Tuning a minibinder against glutamate racemase

Glutamate racemase is a bacterial enzyme that makes D-glutamate for the cell wall. The site here was a largely helical patch of nonpolar side chains bordered by glutamates.

Target sequence: MRRKTEPLKKAEVRNVCPRPAQRPIGIFDSGLGGLTVFKELRRLLPGENLIYFGDTARVPYGTKSPEAVVAFSREIAHFLFEKKIKLLVVACNTASSLALAAVRRDSPVPVMGVIAPGVEAALKAAPRGGRILVTGTAATVKSRAYSKALAAAHSGARVIEKACPLFVPLVEEGWCAKPLAAAVAREYLAPFRKRKIDALILGCTHYPLLKKVIAGVMGPRTRIVDSARVAALGAKAELAARGLLNPARRGRSEFIVSDAPEKFSSLAGRLLGIKTGKVAVKRF

Starting minibinder, 66 residues: MTVEEFYKILSKVLSGKGKSLVQMLYNYFKENGIDDLDTFIKELEILSKYMGPKDKKKFKKVVKKV

This is the structural model for those sequences.
Amino acid sequence: MRRKTEPLKKAEVRNVCPRPAQRPIGIFDSGLGGLTVFKELRRLLPGENLIYFGDTARVPYGTKSPEAVVAFSREIAHFLFEKKIKLLVVACNTASSLALAAVRRDSPVPVMGVIAPGVEAALKAAPRGGRILVTGTAATVKSRAYSKALAAAHSGARVIEKACPLFVPLVEEGWCAKPLAAAVAREYLAPFRKRKIDALILGCTHYPLLKKVIAGVMGPRTRIVDSARVAALGAKAELAARGLLNPARRGRSEFIVSDAPEKFSSLAGRLLGIKTGKVAVKRF
Amino acid sequence: MTVEEFYKILSKVLSGKGKSLVQMLYNYFKENGIDDLDTFIKELEILSKYMGPKDKKKFKKVVKKV
């Protein structure tokens, strides 16, 4: 953007793109789970315009090859760039671990994933030599994306990764408050209770919906790193550093999926309390 | 053996809560194109602790045949 006080040409002002700060934030997820990031962004930044894309035709990304995830992520990113976004948030943990570099290479705007903000928050909660537990899908754990990012920080923190394959199905069935969810969380996580875990990363976009249950198992000495919240805080910081925060009182939201818009809208309302309105469809 | 074949065997012998838990996990695997029987069984072993005693016993018998 030109300096904030410099006017655009008259014709360009009437018929062209919004000013840079008024441009939307693009949010990309493989499906529904990225709405946890959307919800935190809306809470922290009520004046921002948000465009959410969920690739519901091709979810889950965790079972796809790395090459497929990169190709899907580039397609969706290019579509969102055409919407004149000012920032792309890759909310999907699988896409953040596999596709972030490729998407950045293509991008005319800043791109952030969810892994780096999660790592930064965990390192603040876990002093030098502390223990960090990463929960995630089997694919995210197998990628070692969190372990690699934590090692690159040279913190001396010890990293443990735990795949929790039942968490996503439990969330999507709406069973987060049922006694079964607590029981499953105990099966996965109770073995770590006595291992002095300083921080636990919720390494999947669905897992914030289980945060209360997980915190109950881990006890009060473990800081729960809410991946959706820290990603939203990171987006706010990125925009602030660039002078791109939208000063509006209320921003608009647009929801786009690659398939099944009515199912997406119903689940968004039922699981997350989000009223989407019309959900557009974009197929690739 | 596929996840679908294993699910069909279980759904014939389980009832009540056990059948509902297996169906919940199968629906997730089916909707997401996952055909990893080892993972399916491993996660069902966790869920089996929350089946009724009759269903848990039947589940264990089916798993031993695989």
């Amino acid at each position: 953007m030109r300096r904030k006080t410099e006017p655009l040409k008259k014709a360009e002002v009437r018929n062209v793109c919004p000013r840079p700060a008024q441009r939307p934030i693009g949010i990309f997820d493989s499906g529904l789970g990225g709405l946890t990031v959307f919800k935190e962004l809306r809470r922290l930044l009520p004046g921002e315009n948000l465009i959410y894309f969920g690739d519901t035709a091709r979810v889950p990304y965790g079972t796809k090859s790395p090459e497929a995830v990169v190709a899907f992520s580039r397609e969706i990113a290019h579509f969102l760039f055409e919407k004149k976004i000012k920032l792309l948030v890759v909310a999907c943990n699988t896409a953040s671990s596999l596709a972030l570099a490729a998407v950045r290479r293509d991008s005319p705007v800043p791109v952030m994933g969810v892994i780096a903000p999660g790592v930064e928050a965990a390192l603040k909660a876990a002093p030098r030599g502390g223990r960090i537990l990463v929960t995630g899908t089997a694919a995210t754990v197998k990628s070692r994306a969190y372990s690699k990012a934590l090692a690159a920080a040279h913190s001396g923190a010890r990293v443990i990764e735990k795949a929790c394959p039942l968490f996503v199905p439990l969330v999507e069935e709406g069973w987060c408050a049922k006694p079964l969810a607590a029981a499953v969380a105990r099966e996965y996580l109770a073995p770590f209770r006595k291992r002095k875990i300083d921080a636990l990363i919720l390494g999947c976009t669905h897992y914030p919906l289980l945060k209360k249950v997980i915190a109950g198992v881990m006890g009060p000495r473990t800081r729960i790193v809410d991946s959706a919240r820290v990603a939203a805080l990171g987006a706010k910081a990125e925009l602030a550093a660039r002078g791109l925060l939208n000063p509006a009182r209320r921003g608009r939201s647009e929801f786009i999926v690659s398939d099944a818009p009515e199912k997406f809208s119903s689940l968004a309302g039922r699981l997350l309390g989000i009223k989407t309105g019309k959900v557009a469809v974009k197929r690739f | 053996m596929t996840v679908e074949e294993f699910y069909k065997i279980l759904s014939k012998v389980l009832s009540g809560k056990g059948k509902s838990l297996v169906q919940m996990l199968y629906n997730y695997f089916k909707e997401n194109g996952i055909d990893d029987l080892d993972t399916f069984i491993k996660e069902l072993e966790i869920l089996s602790k929350y089946m009724g005693p009759k269903d848990k016993k039947k589940f264990k018998k089916v798993v031993k045949k695989v």

All structures and binding outcomes here were computed predictions, with nothing measured.

The binder's second helix lay against the target's Pro169 and Trp175, and its third against the target's Leu166, Leu180 and Glu187. Each candidate was built on the current lead, initially the starting design, and compared with it.

With Asn32Arg and Glu43Arg, predicted affinity stayed about where it was. Arg32 still touched the target's Pro60 and added a salt bridge to Glu172. Arg43 still rested on the target's Pro165 and Leu166 but lost the hydrogen bond to Tyr188. Gain and loss may have cancelled, and the lead was unchanged.

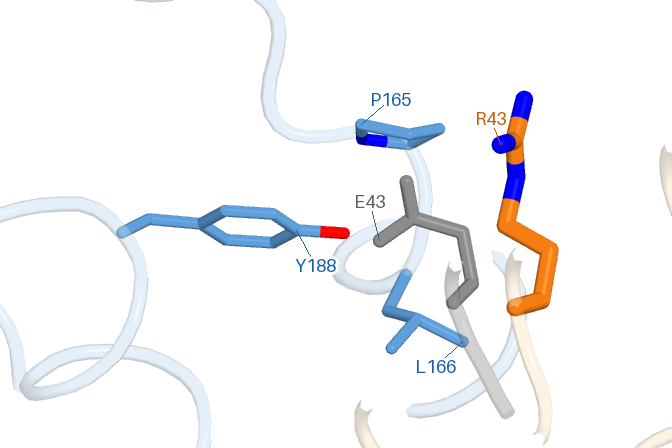
Glu43Arg beside target Pro165, Leu166 and Tyr188, with the old side chain gray, the new one orange and target residues blue. The close-ups each come from a single predicted structure, whose polar contacts are dashed; the text goes by what most predictions agree on, which may be fewer bonds.

The short version for Leu47Ile with Tyr50Phe: worse predicted binding. Ile47 kept its contacts with the target's Leu166 and Leu180. Phe50 reached the target's Pro179 but, lacking a hydroxyl, lost the hydrogen bond to Glu187, against which the binder's Lys49 also stopped packing. That loosened grip may explain the decline.

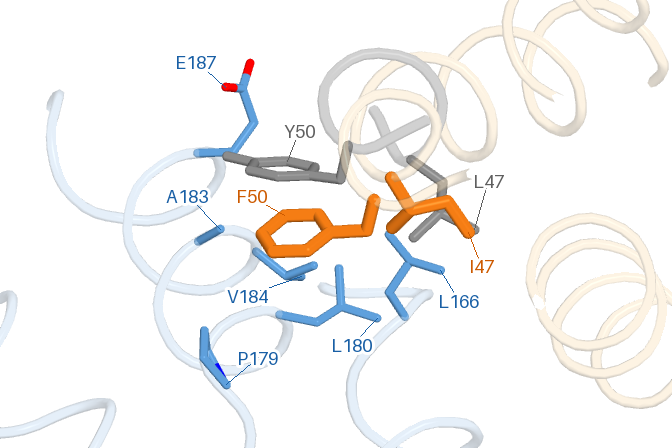
Leu47Ile and Tyr50Phe near target Leu166, Leu180 and Glu187.

In silico, the affinity of the Tyr28Met and Glu43Lys candidate declined sharply, and no reliable bound structure emerged. Tyr28 had covered the target's Val168 and Pro169. Aromatic rings sit well against proline, so losing this one plausibly hurt, although Lys43 could have contributed.

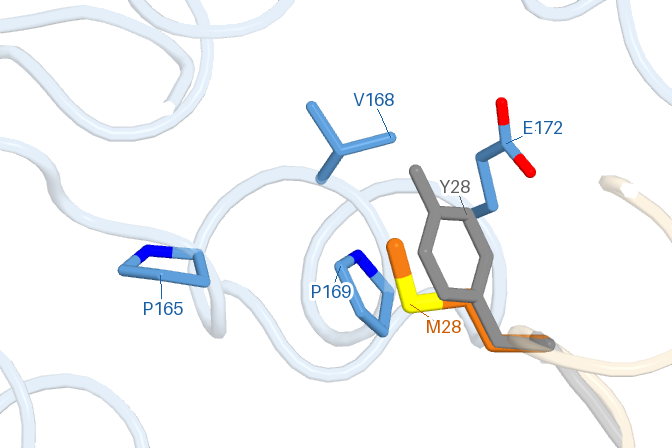
Tyr28Met, overlaid on the earlier design's pose, near target Val168 and Pro169.

Swapped into the current lead, Glu43Arg and Ile46Val severely impaired predicted binding, leaving the binder's placement uncertain. Ile46 had nestled against the target's Leu166, Glu187 and Tyr188. Since Arg43 had been tolerated alongside Arg32, suspicion fell on valine, which may have been too short for that space.

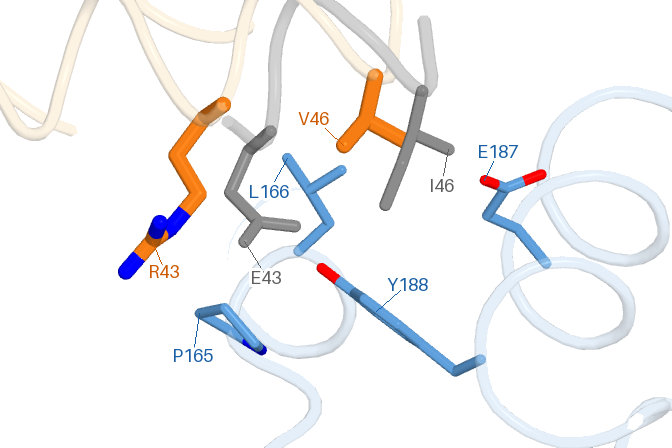
Glu43Arg and Ile46Val near target Pro165, Leu166, Glu187 and Tyr188.

The Ile46Asn and Lys49His candidate seemed, by prediction, to have far lower affinity, again without a dependable structure. Asparagine brought a polar amide to a mostly greasy spot, while histidine, usually uncharged, was a poor substitute for Lys49's salt bridge to the target's Glu187. Either could have been responsible.

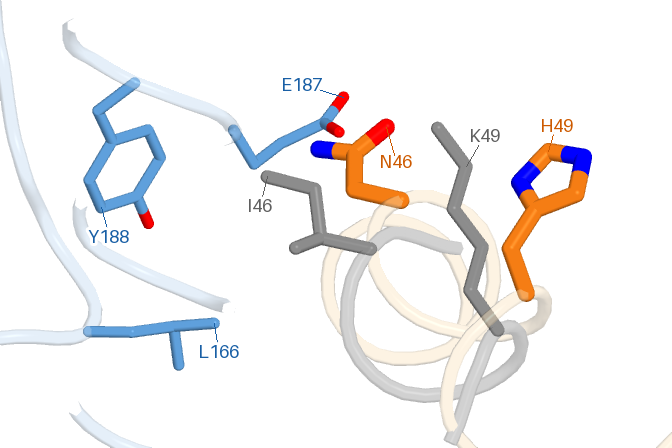
Ile46Asn and Lys49His near target Leu166, Glu187 and Tyr188.

Our model estimated that Asn32Tyr and Ile46Ser greatly diminished binding, and it could not place the binder convincingly. A bulky ring replaced the asparagine beside the target's Pro60, and small, polar serine probably left the target's Leu166 and Tyr188 poorly covered.

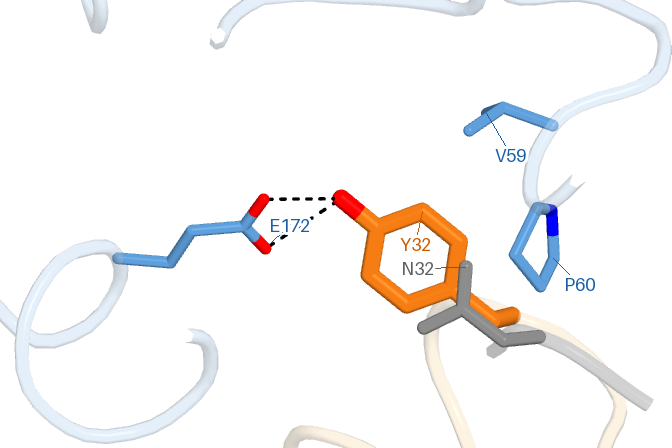
Asn32Tyr near target Val59, Pro60 and Glu172.

With Leu47Phe and Tyr50Phe, predicted affinity fell steeply, and no credible complex formed. Phe50 had cost less when paired with Ile47, so the extra damage pointed to Phe47. Its ring may have been too large for the space by the target's Leu166 and Leu180.

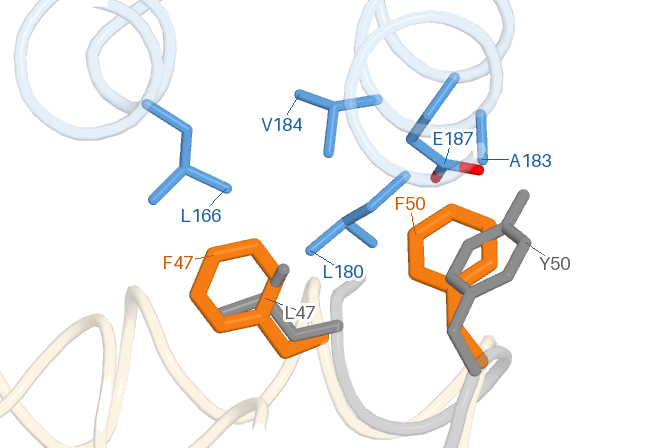
Leu47Phe and Tyr50Phe near target Leu166, Leu180 and Glu187.

For Tyr28Trp with Ile46Leu, the prediction, in short, was weaker binding. Trp28 kept the target's Val168 and Pro169, reached Pro60 and hydrogen-bonded to Glu172, while Leu46 retained isoleucine's partners. However, the binder's Glu31 came close to the target's Glu173, and repulsion between them may have outweighed the gains.

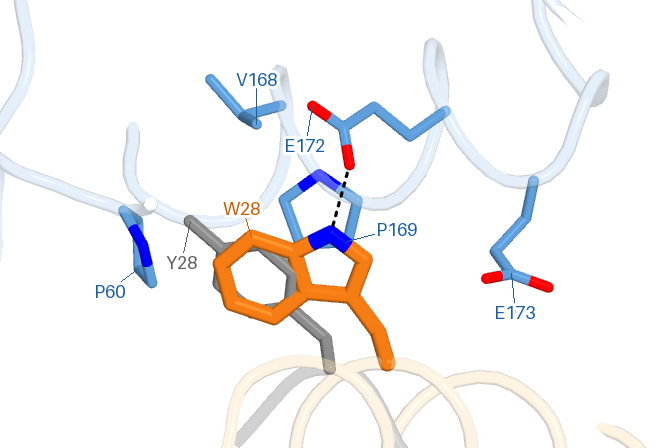
Tyr28Trp near target Pro60, Pro169, Glu172 and Glu173.

In silico, affinity for the Met24Ile and Tyr28Gln candidate dropped far below the current lead's, with no trustworthy binding mode. Flexible Met24 had lain across the target's Pro169, Glu173 and Trp175. Shortening it while removing the Tyr28 ring probably stripped much of the cover from Pro169.

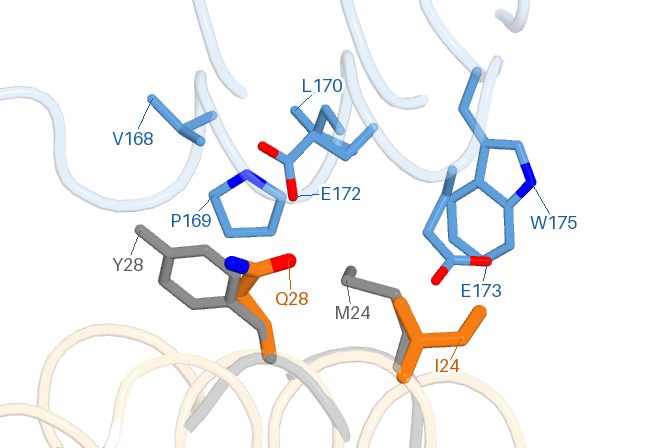
Met24Ile and Tyr28Gln, overlaid on the earlier design's pose, near target Pro169, Glu173 and Trp175.

Introduced into the current lead, Leu21Ser and Glu31Gln strongly boosted predicted binding. Ser21, like the leucine, only grazed the target's Trp175 and Leu180. Gln31 brushed the target's Glu173 as well as Lys263, and the binder's Tyr28 gained contact with Glu172. Removing a negative charge near those glutamates may have helped, though neither edit was tested alone. This candidate became the current lead.

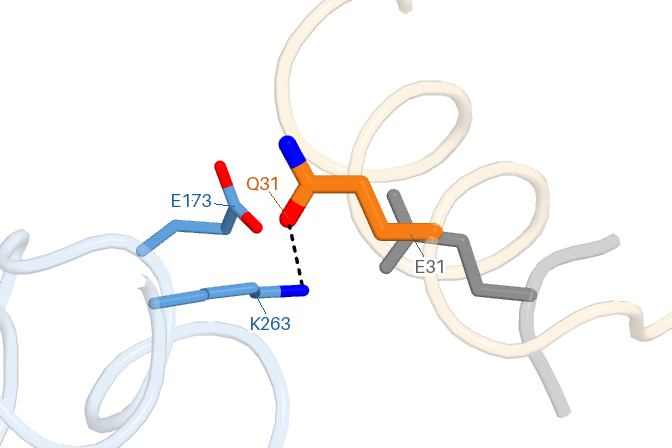
Glu31Gln near target Glu173 and Lys263.

The modelled affinity of the Met24Trp and Asn32Arg candidate appeared much lower. Trp24 kept methionine's partners and hydrogen-bonded to the target's Glu173, and Arg32 formed a salt bridge with Glu172. Yet the binder's Leu25 left the target's Pro169, Tyr28 left Glu172, and Tyr50 lost its hydrogen bond to the Ala183 backbone. The larger side chains may have shifted the binder.

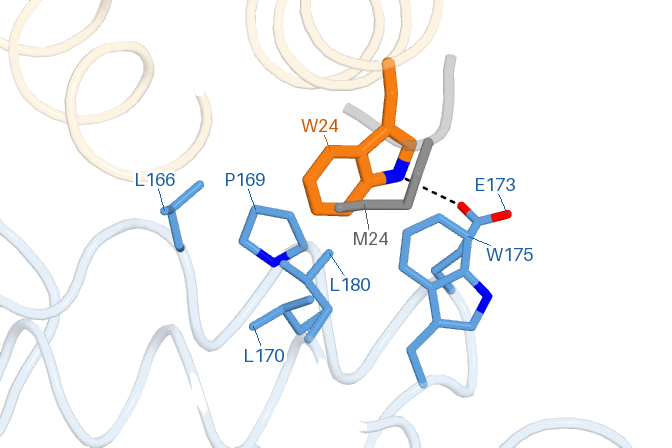
Met24Trp near target Pro169, Leu170, Glu173 and Trp175.

Our model estimated that Glu43Lys and Ile46Gln weakened binding considerably. Lys43 still lay on the target's Pro165 and Leu166. Gln46 hydrogen-bonded to the target's Tyr188 but lost Leu166 and Glu187, while the binder's Leu25 also left Leu166 and Tyr50 lost its bond to Glu187. The new polar contact apparently could not replace nonpolar packing.

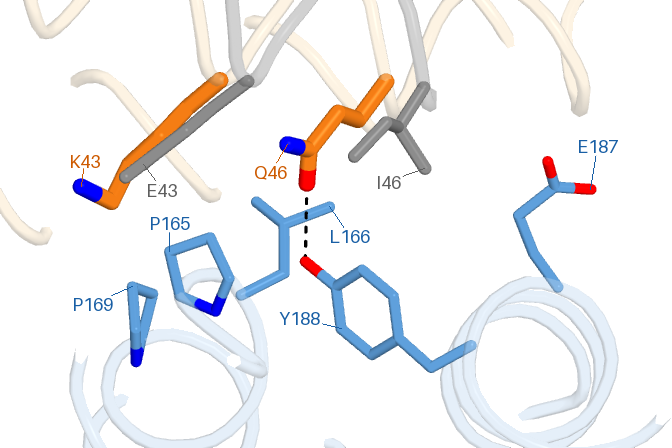
Glu43Lys and Ile46Gln near target Pro165, Leu166 and Tyr188.

With Phe6Leu and Ile9Glu, predicted affinity rose. Both positions sat in the binder's first helix and had no lasting contact with the target before or after, so the contacts did not explain the gain. Both edits joined the current lead.

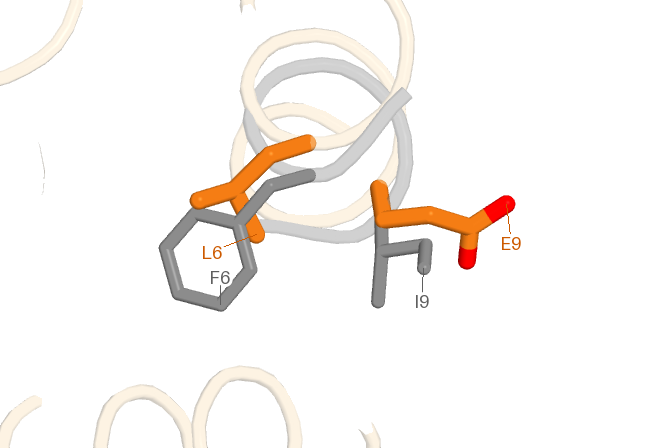
Phe6Leu and Ile9Glu, with no target residue close enough to draw.

In short, Asn32Gln with Tyr50Ser meant worse predicted binding. Gln32 settled against the target's Pro60, but Ser50 only skimmed Leu180 and Ala183. Tyrosine had covered both and hydrogen-bonded to the target's Glu187 and Ala183 backbone. Serine's hydroxyl was presumably too close to the helix to reach those partners.

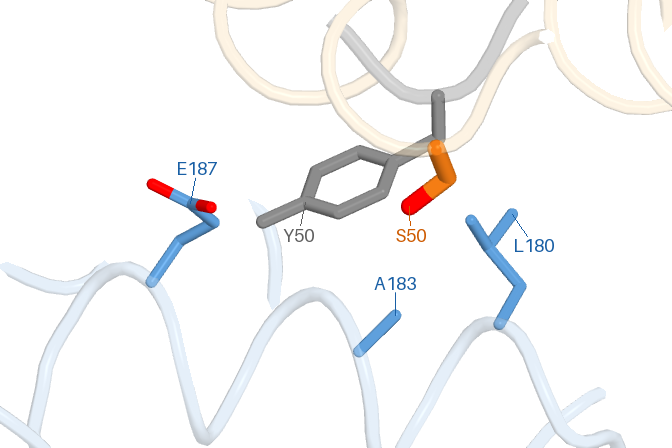
Tyr50Ser near target Leu180, Ala183 and Glu187.

In silico, the Asn27Val and Asn32Leu candidate's affinity declined steeply. Val27 lost asparagine's light touch on the target's Glu173, and Leu32 leaned on Pro60. Elsewhere, the binder's Leu25 left the target's Pro169 and Tyr50 lost its bond to the Ala183 backbone, suggesting that these nonpolar edge residues had disturbed the fit.

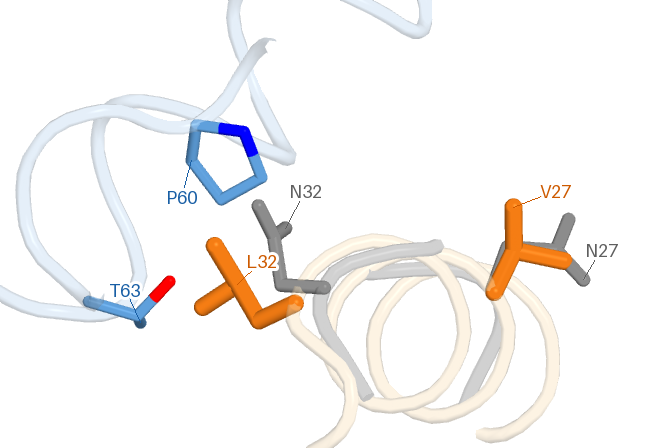
Asn27Val and Asn32Leu near target Pro60 and Thr63, with the old binder overlaid on the new pose.

The best design carried Phe6Leu, Ile9Glu, Leu21Ser and Glu31Gln. It was predicted to bind far better than the start, with a confidently modelled interface in which Gln31 made a backbone hydrogen bond with the target's Lys263.

Final sequence: MTVEELYKELSKVLSGKGKSSVQMLYNYFKQNGIDDLDTFIKELEILSKYMGPKDKKKFKKVVKKV

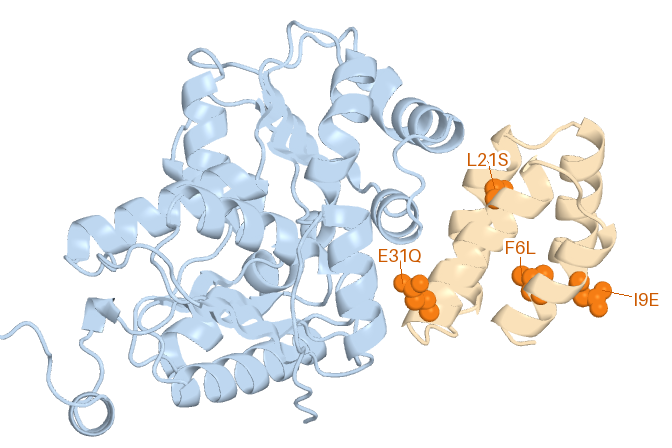
The final complex, with the target pale blue, the binder pale orange and side chains that differ from the start as orange spheres.

Edits always came in pairs, so preferences at single positions remained inferences. On the binder's second helix, the predictions favored flexible Met24, nonpolar Leu25 and aromatic Tyr28 around the target's Pro169, with neutral Gln31 near Glu173. On the third, they favored aliphatic Ile46 and Leu47 against the target's Leu166, positive Lys49 beside Glu187, and Tyr50 offering a ring to Leu180 and a hydroxyl to Glu187. Binder position 43 touched the target's Pro165 and Leu166 with either charge.

The predictions argued against small or polar residues at binder position 46, extra bulk at 24 or 47, losing the ring at 28 or the tyrosine at 50, nonpolar residues at 27 and 32 together, and negative charge near the target's Glu173. Above all, they favored preserving the close fit around the target's Leu166 and Pro169 over adding a hydrogen bond or salt bridge.